Variants of a nanobody against a phage head-tail adapter protein

The target is the phage head-tail adapter protein from Alphaproteobacteria: MPGKSLIERIRFERPVSASDGQGGRKDGWETVITCRAQYTRLRGSEMVLADRLEGIQATVIRVRSAAQTRAVTTDWRIVDDRTGETFNIRSSIETDDRIYIDFAAESGVAT

The starting nanobody, numbered sequentially rather than by an antibody scheme: EVQLVESGGGLVQPGRSLTLSCAASGFTFSSSVLGWYRQAPGKQRELVAAIVNSLTLYADSVKGRFTISRDNAKNSIYLQMNSLRPEDTALYYCAKFPSLAAVNTGDTEGNYWGQGTQVTVSS

Modelled complex:
Amino acid sequence: MPGKSLIERIRFERPVSASDGQGGRKDGWETVITCRAQYTRLRGSEMVLADRLEGIQATVIRVRSAAQTRAVTTDWRIVDDRTGETFNIRSSIETDDRIYIDFAAESGVAT
Amino acid sequence: EVQLVESGGGLVQPGRSLTLSCAASGFTFSSSVLGWYRQAPGKQRELVAAIVNSLTLYADSVKGRFTISRDNAKNSIYLQMNSLRPEDTALYYCAKFPSLAAVNTGDTEGNYWGQGTQVTVSS
């Protein structure tokens, strides 16, 4: 658990819907939070839970707990700011020591 | 103090079902990461299932046969085990994880454990 710092840079984006100028609406994403994160990509040889589907592998994205990160809900998404990789948020939970929030994230899933 | 008390184990025939229960106390139950491990004789302890909020995770060997659930009003989690096989024979442990990242890392440092309940599947 200890030994890795929050070295990744991510954005939390919330869904938005806006007029398309033609009488319809289009879905999109608004960046709300940019922050540092730690990824845990869980692949033990004895713990292969979804070996056929990469997006089901429990990718845990850890950020510091703060008022703004505590406001994130599961309909938001996470984007790796460097690579553009997107993640759906499946669940979130604050760590027992309340320093971090761990997000269960699923990579490669469209909106 | 954290306490986890398993129950519901027993001897059953292959193809039958059992429900394991784990009553928890000493921590905020609804905001905790909880799960089931098992250890067969001569083998290492292995994760069976975990639950956090509404997210459930399963080992491939039990997926489709076992169901983890939680009841926040009773501070309990359950493992419904259907279509039991002899290879499911093991001591089943309830566990509390210190964080979501601790699930599936193979590192059990910081976990809390119950005493275990024996499940034996034999004709």

Every structure and outcome here is a model's prediction, plausible but never measured.

Trial 1. Binding by the V33M variant is predicted to trail that of the running best, for now the starting design. In CDR1, V33 rests against the target's I93. With methionine there, the model cannot place the nanobody reliably, so we can only infer that a compact side chain fits here better than a long, flexible one. We keep valine.

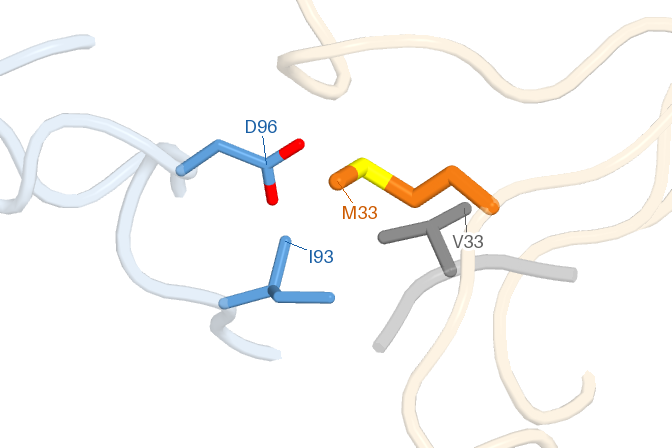
V33M near target I93 and D96, with the old side chain in gray, the new one in orange and target residues in blue. Each close-up shows one of several predicted models, with close polar atoms joined by dashes; a bond that most other predictions lack is treated as absent in the text.

Trial 2. F97M/S99G, set against the target: a probable large impairment. In CDR3, F97 only grazes target D96, while S99 hydrogen-bonds to target R62 and leans on T95. The variant has no dependable bound structure. Glycine removes the hydroxyl and may loosen the loop, though losing the aromatic ring could matter too. Neither change stays.

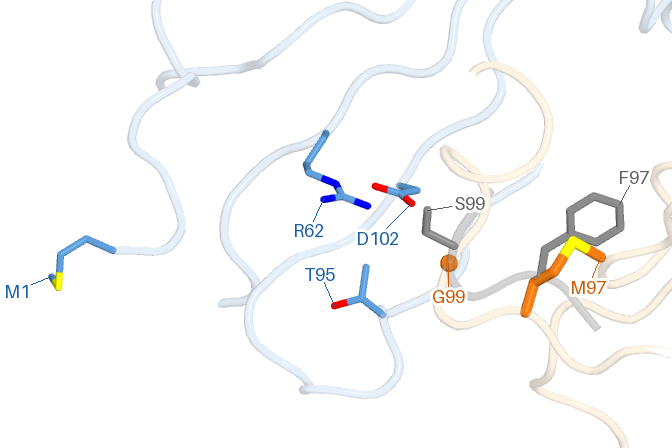
S99G and F97M, with target M1, R62, T95 and D102.

Trial 3. T56P/A101V in the binder: likely a better binder than the running best. In CDR2, T56 has no lasting contact, whereas proline sits against target A50 and shares a backbone hydrogen bond with it. In CDR3, valine keeps alanine's backbone bond to target D102 and also reaches V60 and R62. The binder's L55 picks up target R90. Proline may steady the backbone while valine fills spare room, but we cannot divide the credit. Both changes carry forward.

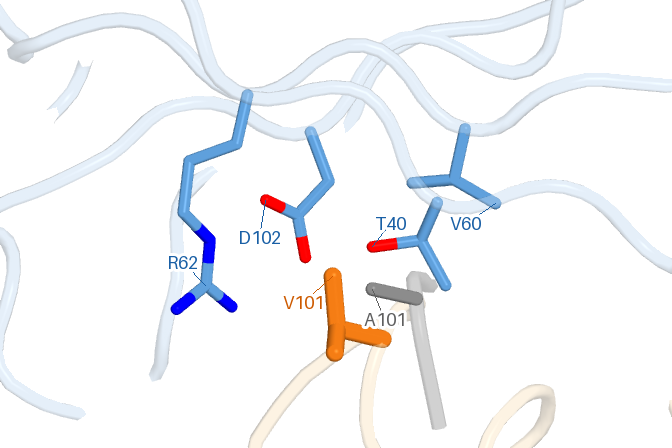
A101V, with target T40, V60, R62 and D102.

Trial 4. The predicted verdict on F97Y/T105R is sharply reduced binding. Both changes lie in CDR3. Tyrosine skims target D96 just as phenylalanine does, and arginine gives up threonine's faint touch on target T40. Such small differences in contact do not explain so large a drop. We discard the pair.

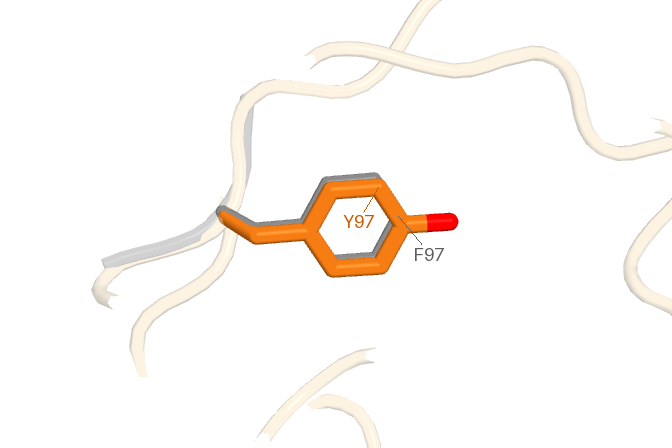
F97Y, with no target residue near enough to be drawn.

Trial 5. Binding by the N53Q variant is expected to fall behind that of the running best. In CDR2, N53 hydrogen-bonds to target S91 and the backbone of S92. Glutamine keeps the S92 bond, but merely lies against S91 and I93. The binder's L55 also loses target L49 and S91, and its P56 loses the bond to target A50. An extra methylene seems enough to unsettle the loop, so asparagine stays.

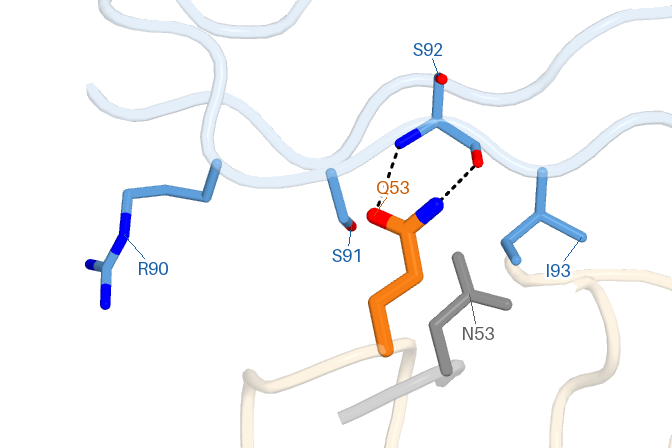
N53Q, with target R90, S91, S92 and I93.

Trial 6. P56W/A59V, facing the target: probable impairment. In CDR2, tryptophan still meets target A50 but lacks proline's backbone bond. A59 brushes target E46 and M47, and valine only E46. Nearby, the binder's N53 trades its hydrogen bonds for simple contact with target S91, which binder L55 loses, although binder L57 gains target M47. The loop appears to shift at the expense of its polar contacts. Neither change is kept.

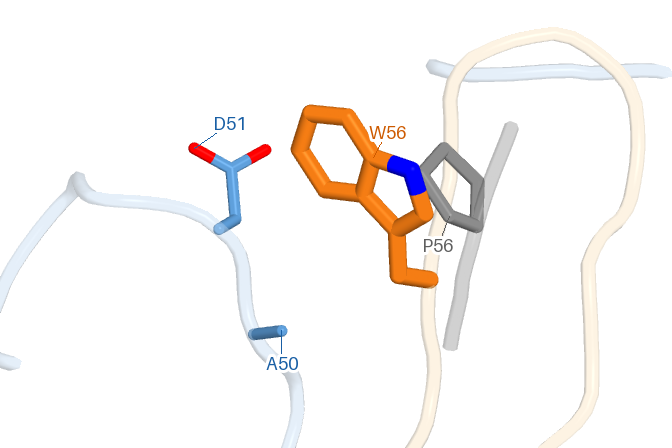
P56W, with target A50 and D51.

Trial 7. S31V/L57Y in the binder: likely a far poorer binder than the running best. Position 31, in CDR1, hardly reaches target I93 either way. In CDR2, tyrosine keeps leucine's contact with target L49 and adds M47, yet target S91 loses both its hydrogen bond with binder N53 and its contact with binder L55. Those losses may outweigh the gain, and either change could cause them. The running best stands.

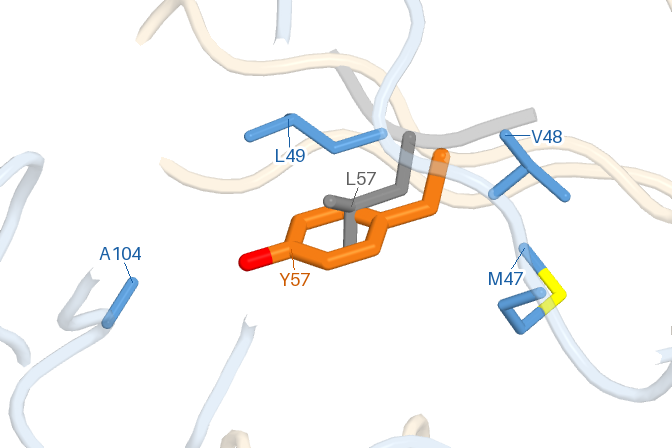
L57Y, with target M47, V48, L49 and A104.

Trial 8. The computed verdict on L57F/S99D is reduced binding. Phenylalanine exchanges target L49 for L42 and M47. Aspartate stays against target T95 and turns serine's hydrogen bond with R62 into a salt bridge, but it also puts negative charge beside target D102. The binder's V101 loses its hold on both R62 and D102. Repulsion plausibly costs more than the salt bridge earns, though aspartate is not tested alone. We keep neither change.

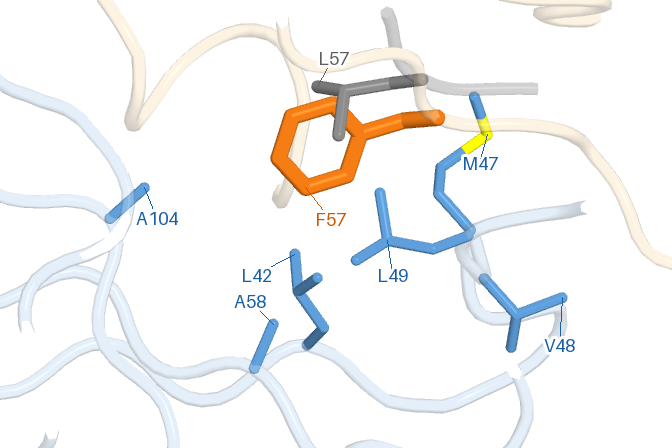
L57F, with target L42, M47, V48 and L49.

Trial 9. Modelled binding by the P56T/N104Q variant trails that of the running best. Going back to threonine removes the backbone bond to target A50, leaving only glancing contact there and at L49, and binder L55 lets go of target R90. In CDR3, glutamine meets target T40 and L42 just as asparagine does. The contacts point toward the lost proline, without clearing glutamine. We drop both changes.

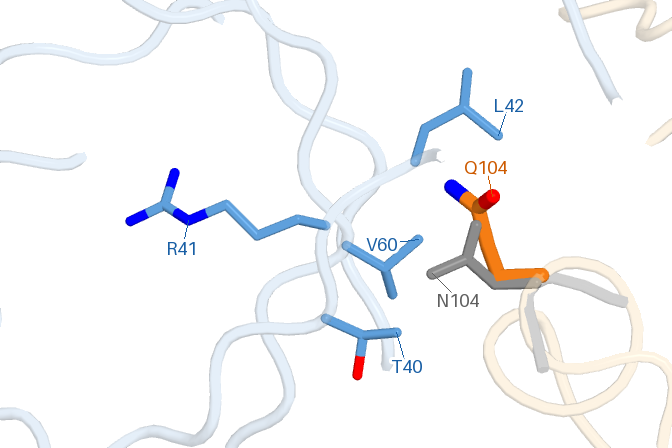
N104Q, with target T40, R41, L42 and V60.

Trial 10. V52Y/Y58W, set against the target: a probable severe impairment. In CDR2, V52 touches target I93 and bonds through its backbone to S91, while Y58 pairs its backbone with target V48 and lies against A50. With both enlarged, the model finds no convincing way to seat the nanobody. Crowding is a reasonable guess, particularly where a ring replaces valine. The running best is unchanged.

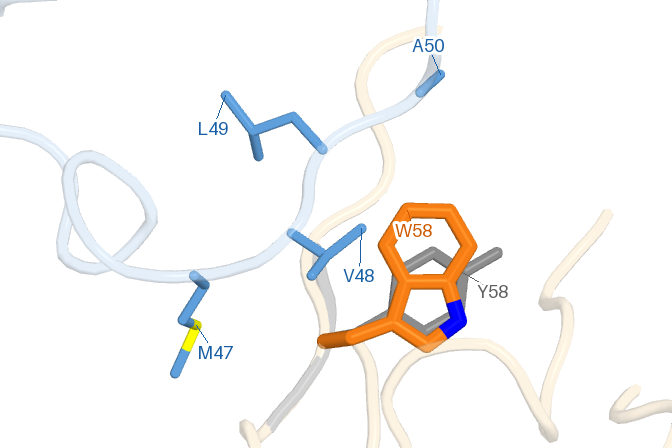
Y58W, with the old binder laid onto the new pose, near target M47, V48, L49 and A50.

Trial 11. Y58F in the binder: likely on par with the running best. Phenylalanine preserves both the backbone hydrogen bond to target V48 and the contact with A50. This change removes only the tyrosine hydroxyl, which suggests that the hydroxyl adds little here. With nothing gained, tyrosine stays.

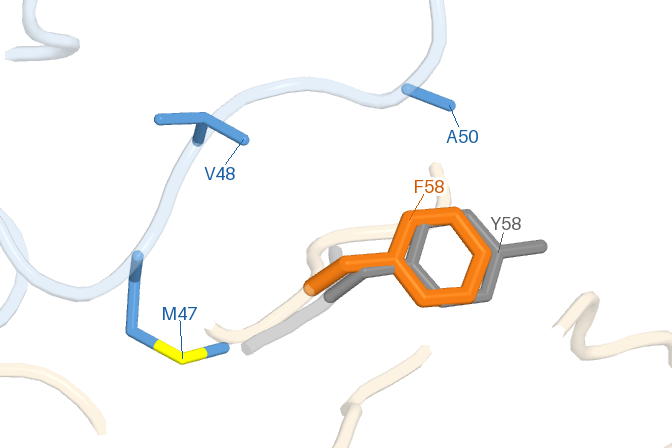
Y58F, with target M47, V48 and A50.

Trial 12. The predicted verdict on P56T/P98K is greatly reduced binding. Threonine again forfeits the backbone bond to target A50, and binder L55 loses target R90 and S91. In CDR3, lysine retains proline's backbone bond to target D96. The drop is larger than in trial 9, so the rigidity of the binder's P98 may matter too, though nothing isolates it. Both prolines remain.

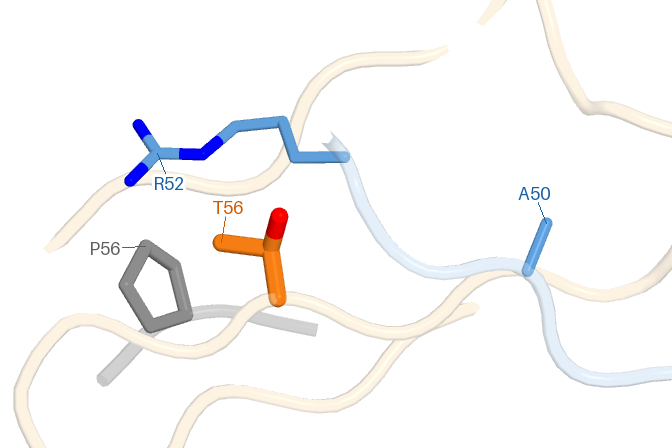
P56T, with target A50 and R52.

Trial 13. Binding by the S31P/N53V variant is predicted to fall short of that of the running best. Proline settles more closely on target I93 than serine does, and binder N104 gains a bond to the backbone of target R43. But valine, while touching target S91, cannot make asparagine's side-chain hydrogen bonds, and binder V52 loses target I93. Together with trial 5, this suggests that position 53 needs both asparagine's length and its polarity. We set the pair aside.

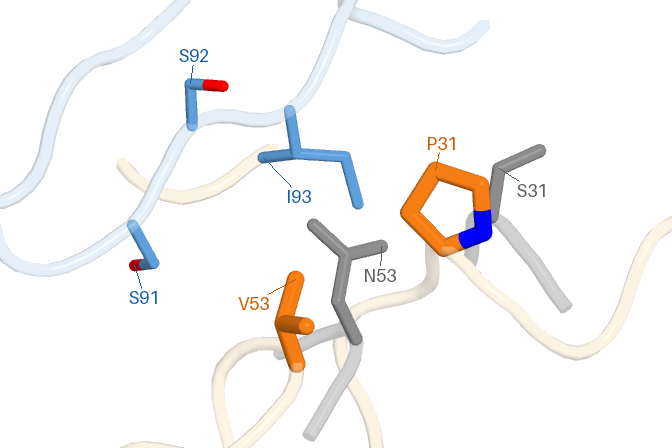
N53V and S31P, with target S91, S92 and I93.

Trial 14. S31K/N111V, facing the target: probable improvement. Lysine, like serine, only grazes target I93, and position 111 in CDR3 has no persistent contact before or after. The gains appear elsewhere: binder L57 meets target M47, and the framework's D60 meets target G44. The changed residues' own contacts do not explain the result, which may reflect an indirect effect on loop shape. Both changes join the running best.

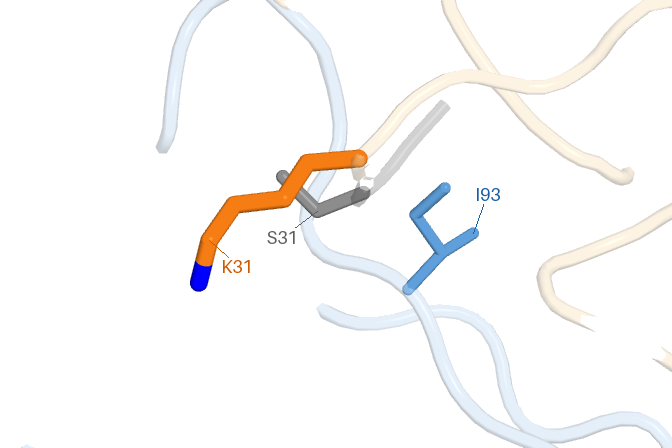
S31K, with target I93.

Trial 15. K31R/L57F in the binder: likely level with the running best. Arginine brushes target S92 and E94 as well as I93, and phenylalanine keeps target M47 while swapping L49 for L42. Binder N104 gains a bond to the backbone of target R43, but binder D60 leaves target S45 and nears the like-charged E46. Phenylalanine seems tolerable, which casts more suspicion on aspartate in trial 8. Neither change is adopted.

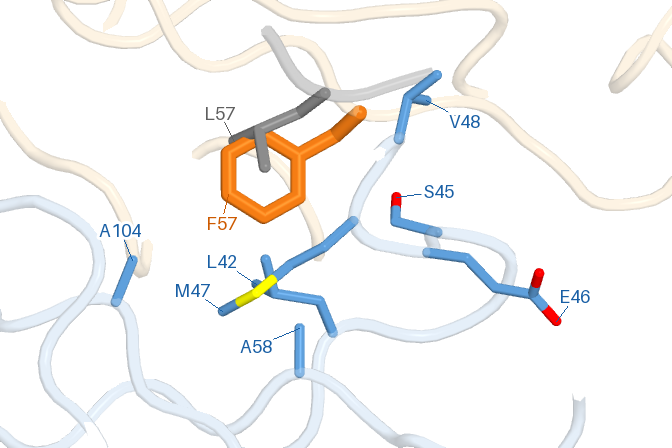
L57F, with target L42, S45, E46, M47 and V48.

Trial 16. The computed verdict on S32V is essentially unchanged binding. This CDR1 position scarcely reaches target I93 with either side chain. Binder V101 gains target T40 and binder N104 bonds to the backbone of target R43, while binder D60 loses target G44 and S45. These shifts may simply cancel, and we keep serine.

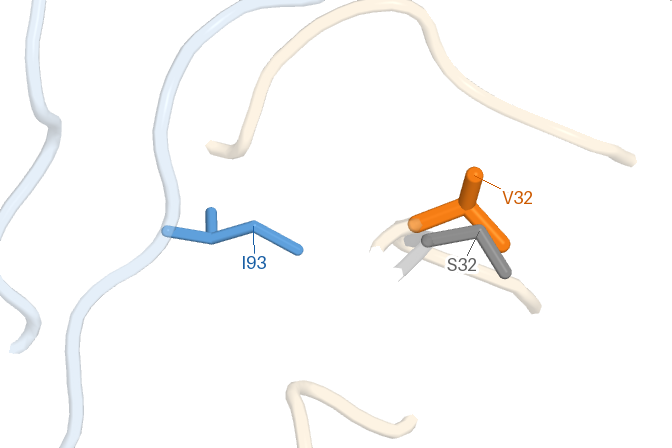
S32V, with target I93.

Trial 17. Binding by the Y58G/L100F variant is expected to trail that of the running best. Glycine retains the backbone bond to target V48. In CDR3, phenylalanine keeps leucine's contacts with target V60, D102 and A104, including the backbone bond to D102, and adds L42. Binder D60 gains a backbone bond to target E46 but loses G44, and binder L57 loses target M47. Glycine may slacken CDR2, or the ring may fit less well than leucine. We keep neither.

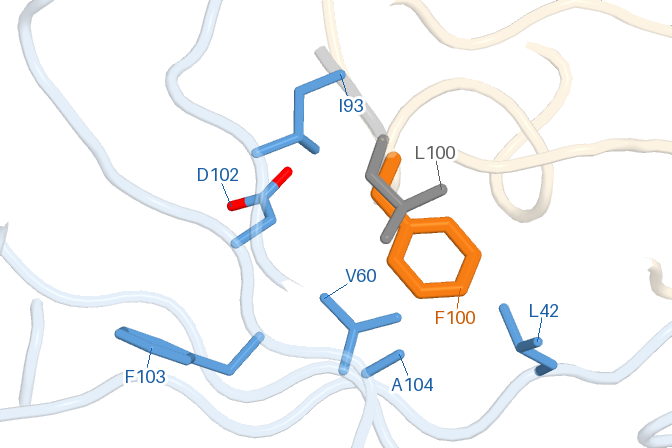
L100F, with target L42, V60, D102 and A104.

Trial 18. N104V, set against the target: probable improvement. In the running best, this CDR3 asparagine lies against target L42. Valine reaches T40 and V60 as well, although binder D60 loses target G44. Here a single change earns the credit, presumably because a small, branched, nonpolar side chain suits this largely hydrophobic patch better than an amide. Valine carries forward.

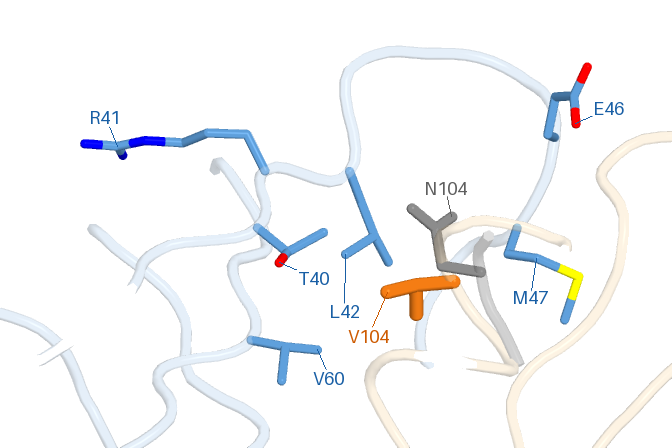
N104V, with target T40, L42, M47 and V60.

Trial 19. L57I in the binder: likely on par with the running best. Isoleucine keeps leucine's contact with target L49 and adds M47, while binder D60 comes against target E46. The added contacts bring no clear predicted benefit, perhaps because the two isomers bury similar amounts of nonpolar surface. Leucine stays.

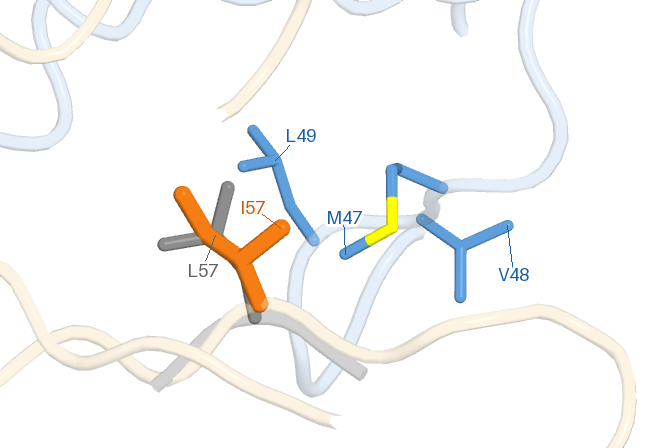
L57I, with target M47, V48 and L49.

The best design overall is the variant from trial 18. It carries S31K/T56P/A101V/N104V/N111V and is predicted to bind far better than the start, with a confidently modelled interface.

Its sequence is: EVQLVESGGGLVQPGRSLTLSCAASGFTFSKSVLGWYRQAPGKQRELVAAIVNSLPLYADSVKGRFTISRDNAKNSIYLQMNSLRPEDTALYYCAKFPSLVAVVTGDTEGVYWGQGTQVTVSS

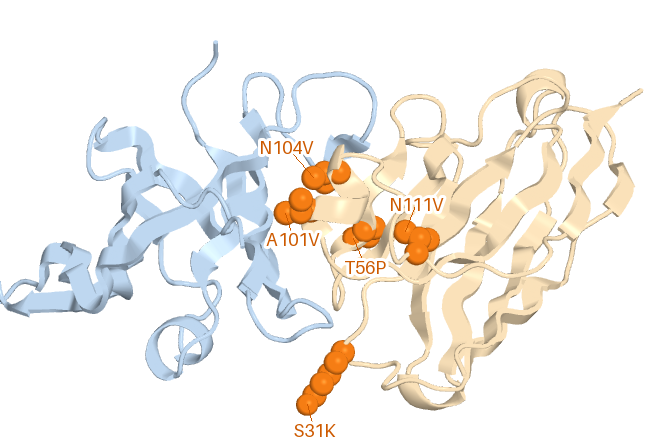
The whole final complex, with the target in pale blue, the binder in pale orange and side chains that differ from the start as orange spheres.

So what does this target want from a binder? In CDR3, the predictions favor modest aliphatic side chains, L100, V101 and V104, over the target's strand surface around T40, L42, V60 and R62. Polar contacts frame that patch. The binder's neutral S99 bonds to target R62, the backbones of its L100 and V101 bond to target D102, and target D96 takes a salt bridge from binder K96 and a backbone bond from binder P98.

In CDR2, they favor asparagine at 53 for bonding to target S91 and S92, leucine at 55 against target R90 and S91, proline at 56 against target A50, and an aromatic residue at 58, whose backbone pairs with target V48. Position 57 accepts leucine or isoleucine, and probably phenylalanine. Compact valines at binder positions 33 and 52 cover target I93, while the framework's L47, D60 and K63 support the interface along the target's stretch from S45 to L49. The binder's K31 and V111 are favored as a pair, for reasons that remain unclear.

The predictions argue against longer side chains at binder positions 33 and 53. Less directly, since these changes come in pairs, they also argue against bulk at 52, tyrosine at 57, negative charge at 99, glycine at 58 or 99, and replacing the prolines at 56 and 98. Overall, they favor snug nonpolar contact that leaves the existing hydrogen bonds in place.